Scientist: The target is an ArsR family transcriptional regulator, or possibly one domain of it.

Target sequence: MKIIKSVDIFKALADENRLRIISLLLTKELCVCEIEASLEMSQSNVSRHLTKLKTSGIVDSRKDSQWVYYKISENFRDNNMELINYLIATFRNESLLIDDIARLQKLDSREFICK

Starting minibinder: GKKLSKKGKKEKKKIEKDLAKALKKIVKRMKKRIKELKEEAKEEIKEAGGDKEEEAKIRARALKRISFAEPSAGYAKYALTARAESEIAALQ

Computed backbone of the complex, before any changes:
Amino acid sequence: MKIIKSVDIFKALADENRLRIISLLLTKELCVCEIEASLEMSQSNVSRHLTKLKTSGIVDSRKDSQWVYYKISENFRDNNMELINYLIATFRNESLLIDDIARLQKLDSREFICK
Amino acid sequence: GKKLSKKGKKEKKKIEKDLAKALKKIVKRMKKRIKELKEEAKEEIKEAGGDKEEEAKIRARALKRISFAEPSAGYAKYALTARAESEIAALQ
């Protein structure tokens, strides 16, 4: 039985908190703790959503010493340019997502360091 | 609309100063990313050993990835500008 490949992507996108994570990662690569602080979400909640995004191919992770970093997958970007442009265009209209990015910027200006 | 107080004018200038610093950082990070993508492509082309088809694929991939650097920076700049404008409006 053949499954439409894009279904997994749309299922992963169909969650408010996962869209909040994607919105942050569209601006730059982030440590997990930056995502937690920016979204004001628990570690377990953020981790669960990041796992779903990773298994769907939307994000990649890497370890650097004891820290885990996430970014939008290069392969996903390469193959889904129009979808990403659509997400950026619609995200600009969502005050929740604007506020998340503003919180992230405040962490950056305070030289926030993951622990 | 109401005129800003002296305290409000000071806060507006702080918001604008903080915004300008953040926008400058975003542009700097974007330029660094583009430079990194170009250097990575140069190394991949060197490793291709003169294979013209592989070189073309490497260049196309690099250009595609570079094409996302500006929209990504644009999104971050838009979000911070929109938030700063909202904060300034709230002073009034």

What is the site like?

Colleague: It is mostly helical, with hydrophobic target residues such as Leu26, Ile84, Ile88 and Ile101 among charged ones. The binder meets it mainly with its second helix. All structures and binding outcomes here are computed predictions, not measurements.

Scientist: The first step mutates the binder's phenylalanine 68 to tryptophan. Phe68 rests on the target's Arg77, Met81 and Ile84. What happens?

Colleague: Predicted binding is unchanged. The larger ring keeps Arg77 and Ile84 but loses Met81, so the starting design remains the current lead.

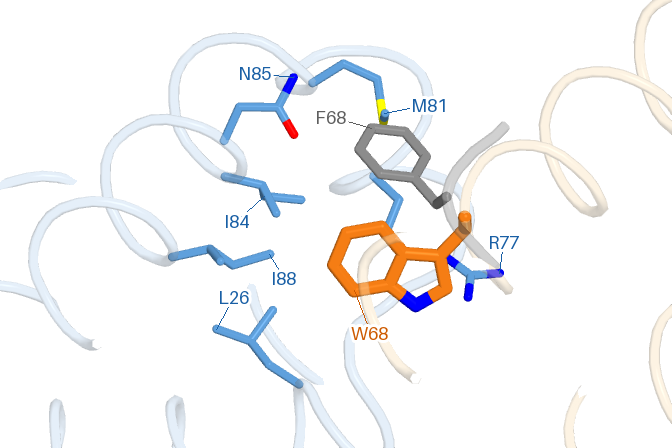
Phenylalanine 68 to tryptophan near Arg77, Met81 and Ile84, with the old side chain gray, the new one orange and target residues blue. Each close-up shows one of several predicted models, with close polar atoms joined by dashes; a bond that most other predictions lack is treated as absent in the text.

Scientist: And arginine 61 to glutamine? Arg61 only grazes the target's Asp78.

Colleague: Predicted affinity holds steady. Glutamine is just as peripheral, and the mutation is not kept.

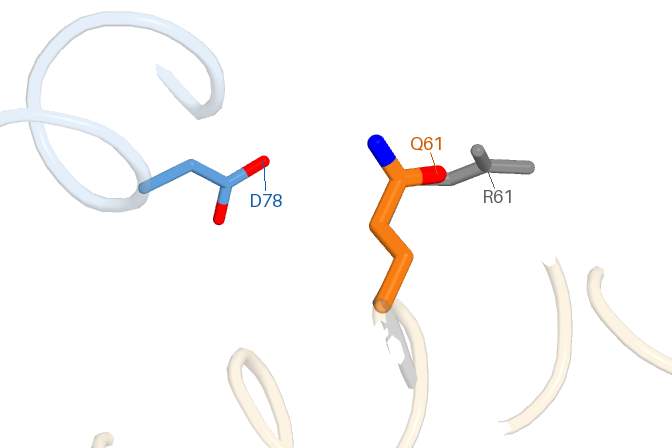
Arginine 61 to glutamine beside the target's Asp78.

Scientist: Take phenylalanine 68 to methionine, proline 71 to tyrosine and leucine 80 to methionine. On the target, Phe68 has the contacts you described, Pro71 brushes Ile88, and Leu80 meets Ile101 and Gln105.

Colleague: That is a poorer predicted binder. Tyr71 packs against Asn85 and Ile88, and Met80 adds Ala102, but Met68 loses Arg77. An aromatic ring may matter at 68, though the mutations cannot be separated.

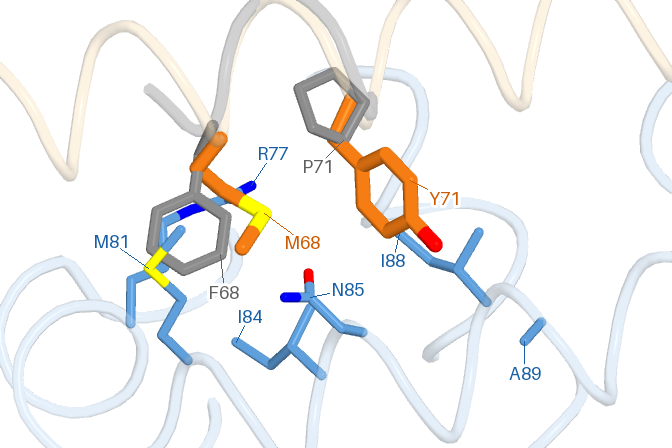
Phenylalanine 68 to methionine and proline 71 to tyrosine near the target's Arg77, Met81, Asn85 and Ile88.

Scientist: What about arginine 61 to glutamine, arginine 65 to aspartate and alanine 76 to tryptophan? Arg61 skims the target's Asp78, Arg65 forms salt bridges with Glu74 and Asp78, and Ala76 touches Thr27.

Colleague: Predicted binding is stronger, and this becomes the current lead. Trp76 covers Thr27 and Lys28 and hydrogen-bonds to Gln105. Asp65 pairs with Arg77, despite the nearby acids, and Gln61 hydrogen-bonds to Asp78. Tryptophan plausibly fills space alanine left empty, but no mutation earns sole credit.

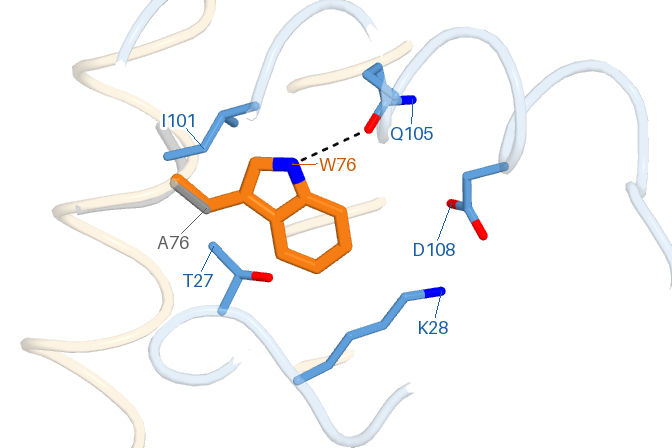
Alanine 76 to tryptophan near the target's Thr27, Lys28 and Gln105.

Scientist: Next come lysine 25 to arginine, aspartate 65 to asparagine and alanine 82 to glycine. Lys25 has no stable contact, Asp65 pairs with the target's Arg77, and Ala82 grazes Ile98.

Colleague: Predicted binding stays level, so none is kept. Arg25 bridges to Asp108, Asn65 hydrogen-bonds to Arg77, and Gly82 makes no lasting contact. Position 65 may not need a charge.

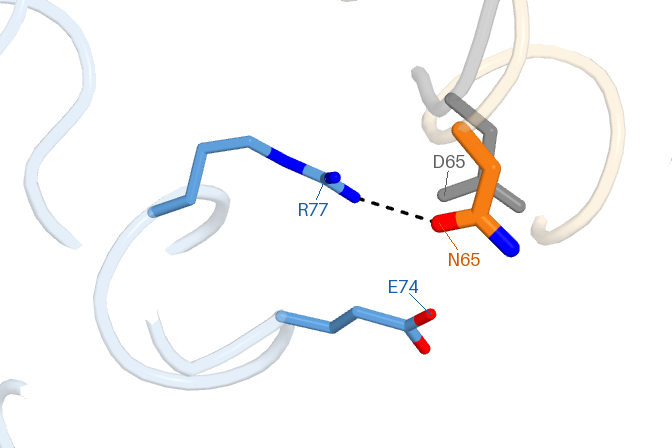
Aspartate 65 to asparagine beside the target's Glu74 and Arg77.

Scientist: How about alanine 79 to valine, leucine 80 to tyrosine and arginine 83 to tyrosine? Ala79 sits on the target's Ile101, Leu80 on Gln105, and Arg83 touches Ala102 and pairs with Asp99.

Colleague: Predicted affinity decreases sharply, with no reliable placement of the binder. Crowding and loss of the salt bridge are possible causes.

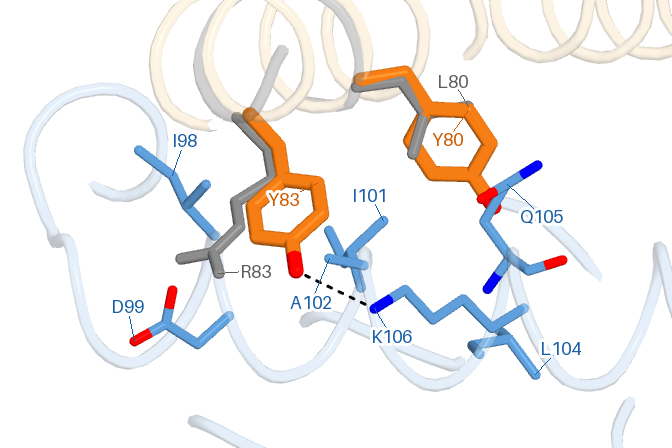
Arginine 83 to tyrosine and leucine 80 to tyrosine near the target's Asp99, Ala102 and Gln105.

Scientist: And arginine 29 to tyrosine with lysine 64 to leucine? Arg29 pairs with the target's Asp108, close to Lys28, while Lys64 lies against Asp78.

Colleague: Predicted binding is much weaker, and the binder's position is uncertain. Both mutations remove a positive charge beside a target acid, which could be the cost.

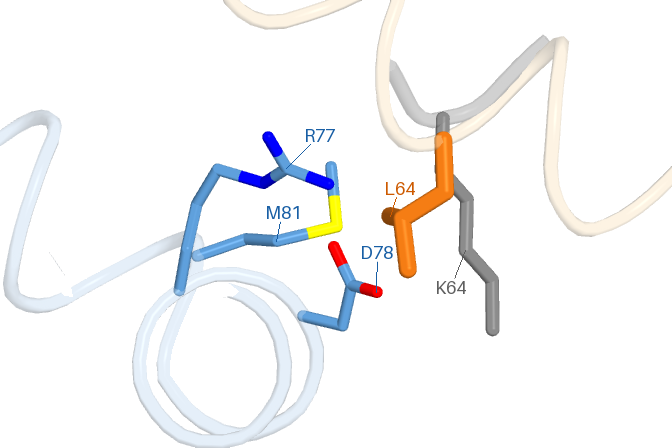
Lysine 64 to leucine, overlaid on the earlier pose, near the target's Arg77, Asp78 and Met81.

Scientist: Now phenylalanine 68 to tryptophan with arginine 83 to lysine. Phe68 contacts the target's Arg77 and Ile84, and Arg83 contacts Asp99 and Ala102.

Colleague: Predicted binding is improved, and both join the current lead. Lys83 preserves arginine's contacts, while Trp68 also reaches Leu26 and Ile88. That wider hydrophobic coverage could help, but tryptophan alone was neutral earlier, so the surrounding sequence or Lys83 may matter.

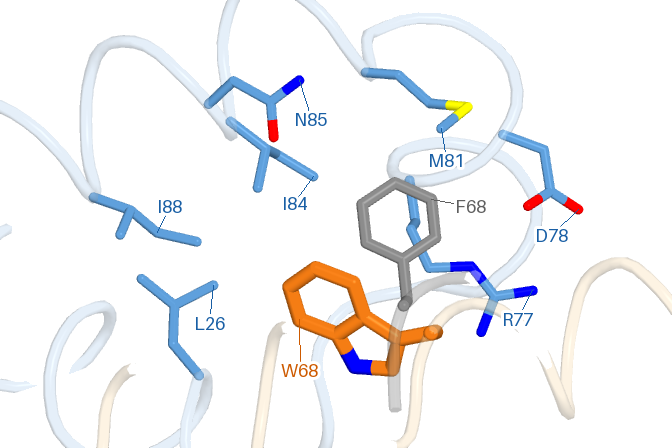
Phenylalanine 68 to tryptophan among the target's Leu26, Arg77, Ile84 and Ile88.

Scientist: What of glycine 74 to asparagine and leucine 80 to phenylalanine? Gly74 has no steady partner, and Leu80 rests on the target's Ile101 and Gln105.

Colleague: The result is a far poorer predicted binder. Phe80 has the same partners and Asn74 has none, so the contacts do not explain it.

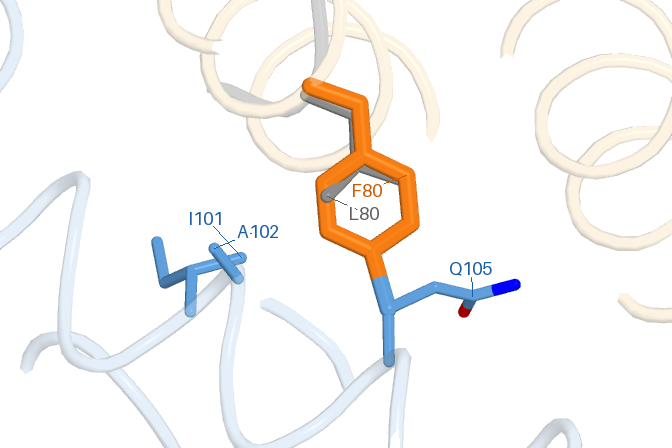
Leucine 80 to phenylalanine beside the target's Ile101, Ala102 and Gln105.

Scientist: Suppose the only mutation is lysine 25 to arginine. Lys25 now brushes the target's Ser109.

Colleague: Predicted affinity is about the same. Arg25 packs against Asp108 and Ser109, making a salt bridge and a backbone hydrogen bond with Asp108. Water may compete for these interactions. Lysine stays.

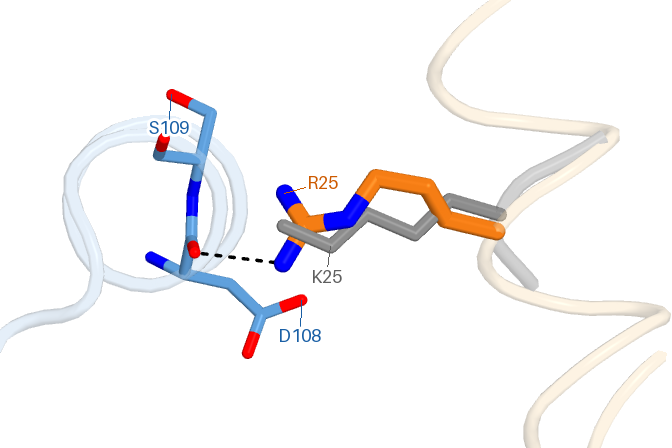
Lysine 25 to arginine near the target's Asp108 and Ser109.

Scientist: And alanine 22 to glutamate? Ala22 sits against the target's Gln105.

Colleague: Predicted binding is reduced. Glu22 hydrogen-bonds to Gln105 and Ser109, but the binder's Leu80 loses Ile101. The longer, charged side chain may disturb neighboring packing.

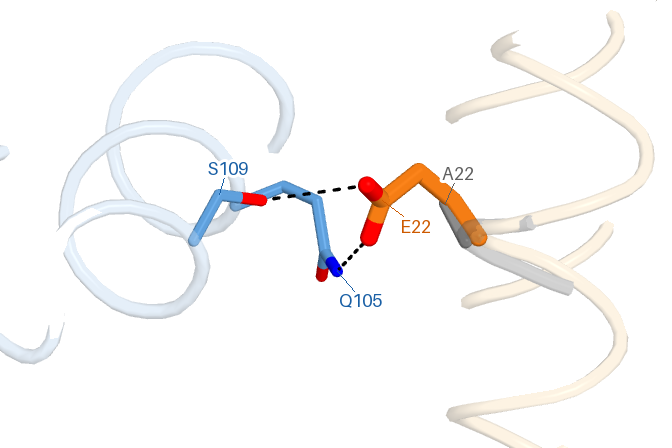
Alanine 22 to glutamate beside the target's Gln105 and Ser109.

Scientist: Consider isoleucine 26 to valine, arginine 29 to lysine and tryptophan 76 to aspartate. On the target, Ile26 grazes Gln105, Arg29 meets Lys28 and Asp108, and Trp76 contacts Thr27, Lys28 and Gln105.

Colleague: Predicted affinity decreases steeply, and no dependable pose emerges. Replacing a broad ring with a small acid is the likeliest cause, though it is not isolated.

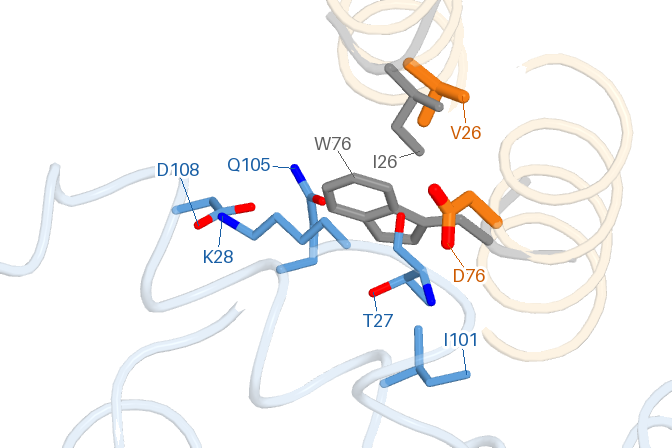
Tryptophan 76 to aspartate and isoleucine 26 to valine, overlaid on the earlier pose, near the target's Thr27, Lys28 and Gln105.

Scientist: What does proline 71 to leucine do? Pro71 has no consistent target contact here.

Colleague: It gives a better predicted binder, now the current lead. Leu71 packs against the target's Ile88, while the binder's Trp68 trades Ile88 for Ile72. Leucine probably adds hydrophobic contact and suits a helix better. Tyrosine also reached Ile88, but its companion mutations obscure its effect.

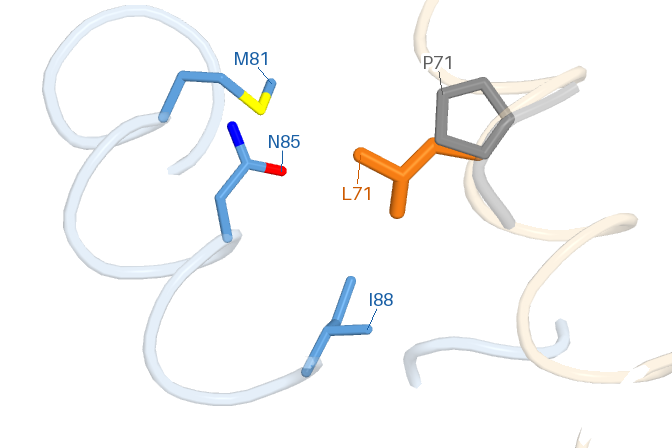
Proline 71 to leucine near the target's Met81, Asn85 and Ile88.

Scientist: Take arginine 29 to phenylalanine, tyrosine 78 to histidine and alanine 82 to lysine. Arg29 pairs with the target's Asp108, Tyr78 lies on Arg92, and Ala82 skims Ile98.

Colleague: Predicted binding is far weaker, and the binder shifts. Phe29 lands on the target's Phe10 and Lys11, while His78 and Lys82 find no stable partners. The lost contacts may have held the binder in register.

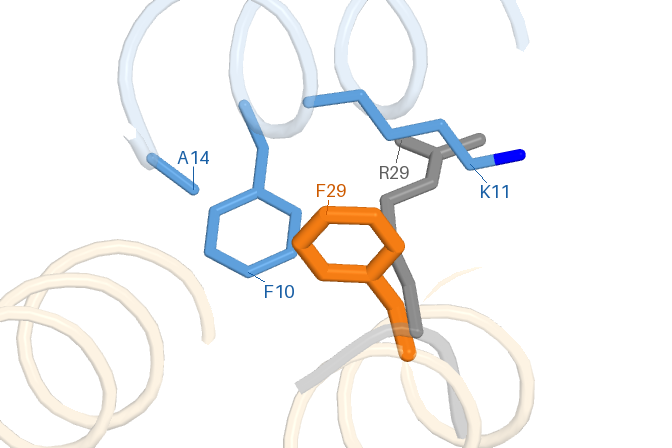
Arginine 29 to phenylalanine near the target's Phe10, Lys11 and Ala14, with the old binder overlaid on the new pose.

Scientist: And reverting tryptophan 68 to phenylalanine? Trp68 spans the target's Leu26, Ile72, Arg77, Met81 and Ile84.

Colleague: Predicted binding is essentially unchanged. Phenylalanine keeps Leu26, Ile72 and Arg77, suggesting either ring suffices. The current lead retains tryptophan.

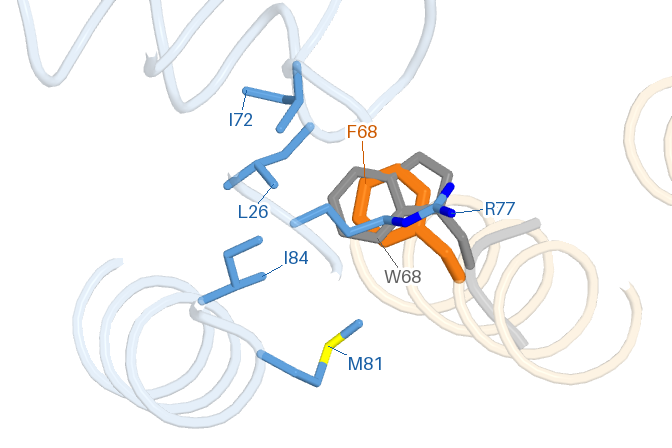
Tryptophan 68 to phenylalanine among the target's Leu26, Ile72, Arg77, Met81 and Ile84.

Scientist: How about serine 72 to isoleucine, alanine 79 to valine and lysine 83 to alanine? Ser72 hydrogen-bonds to the target's Leu26 backbone, Ala79 touches Ile101, and Lys83 meets Ile98, Ala102 and Asp99.

Colleague: Predicted binding is greatly reduced. Ile72 packs on Leu26 without the hydrogen bond, Val79 adds Arg92 and Ile98, and Ala83 loses the Asp99 salt bridge. The binder's Arg29 and Trp76 also lose polar bonds. The added packing apparently cannot compensate.

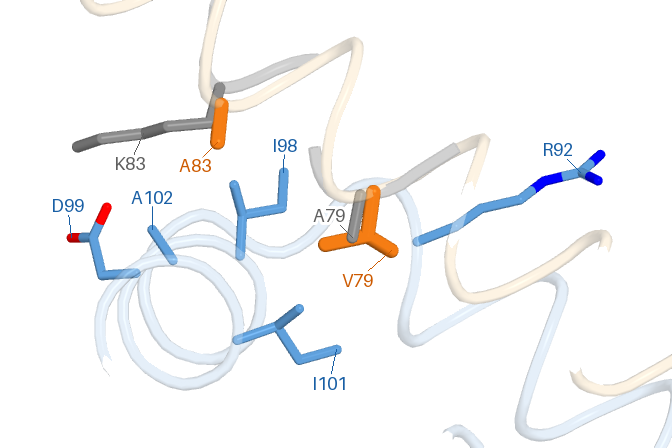
Alanine 79 to valine and lysine 83 to alanine near the target's Ile98, Asp99 and Ile101.

Scientist: Which design comes out best?

Colleague: The current lead, carrying Gln61, Asp65, Trp68, Leu71, Trp76 and Lys83. It is a far better predicted binder than the start, with a confidently modelled interface.

Final sequence: GKKLSKKGKKEKKKIEKDLAKALKKIVKRMKKRIKELKEEAKEEIKEAGGDKEEEAKIRAQALKDISWAELSAGYWKYALTAKAESEIAALQ

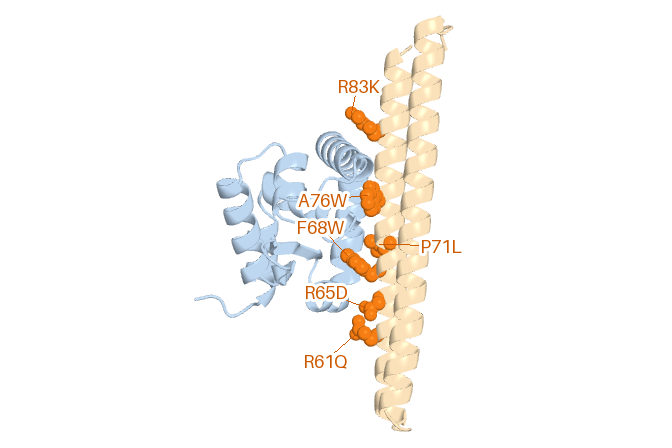
The final complex, with the target pale blue, the binder pale orange and mutated side chains as orange spheres.

Scientist: So what does this target want?

Colleague: The predictions favor a hydrophobic binder face: an aromatic ring at 68, leucine at 71, tryptophan at 76 and leucine at 80. Tyr75, never mutated, sits centrally, contacting the target's Ser23, Leu26, Thr27, Ile88, Phe91 and Ile101.

Around that face, they favor positive residues at 29, 64 and 83, facing the target's Asp108, Asp78 and Asp99, with Ser72 bonding to its backbone and aspartate or asparagine at 65 for its Arg77. They disfavor glutamate at 22. Designs with valine at 79, aromatics at 80 or those positive charges removed also fare worse, although that evidence comes only from combined mutations.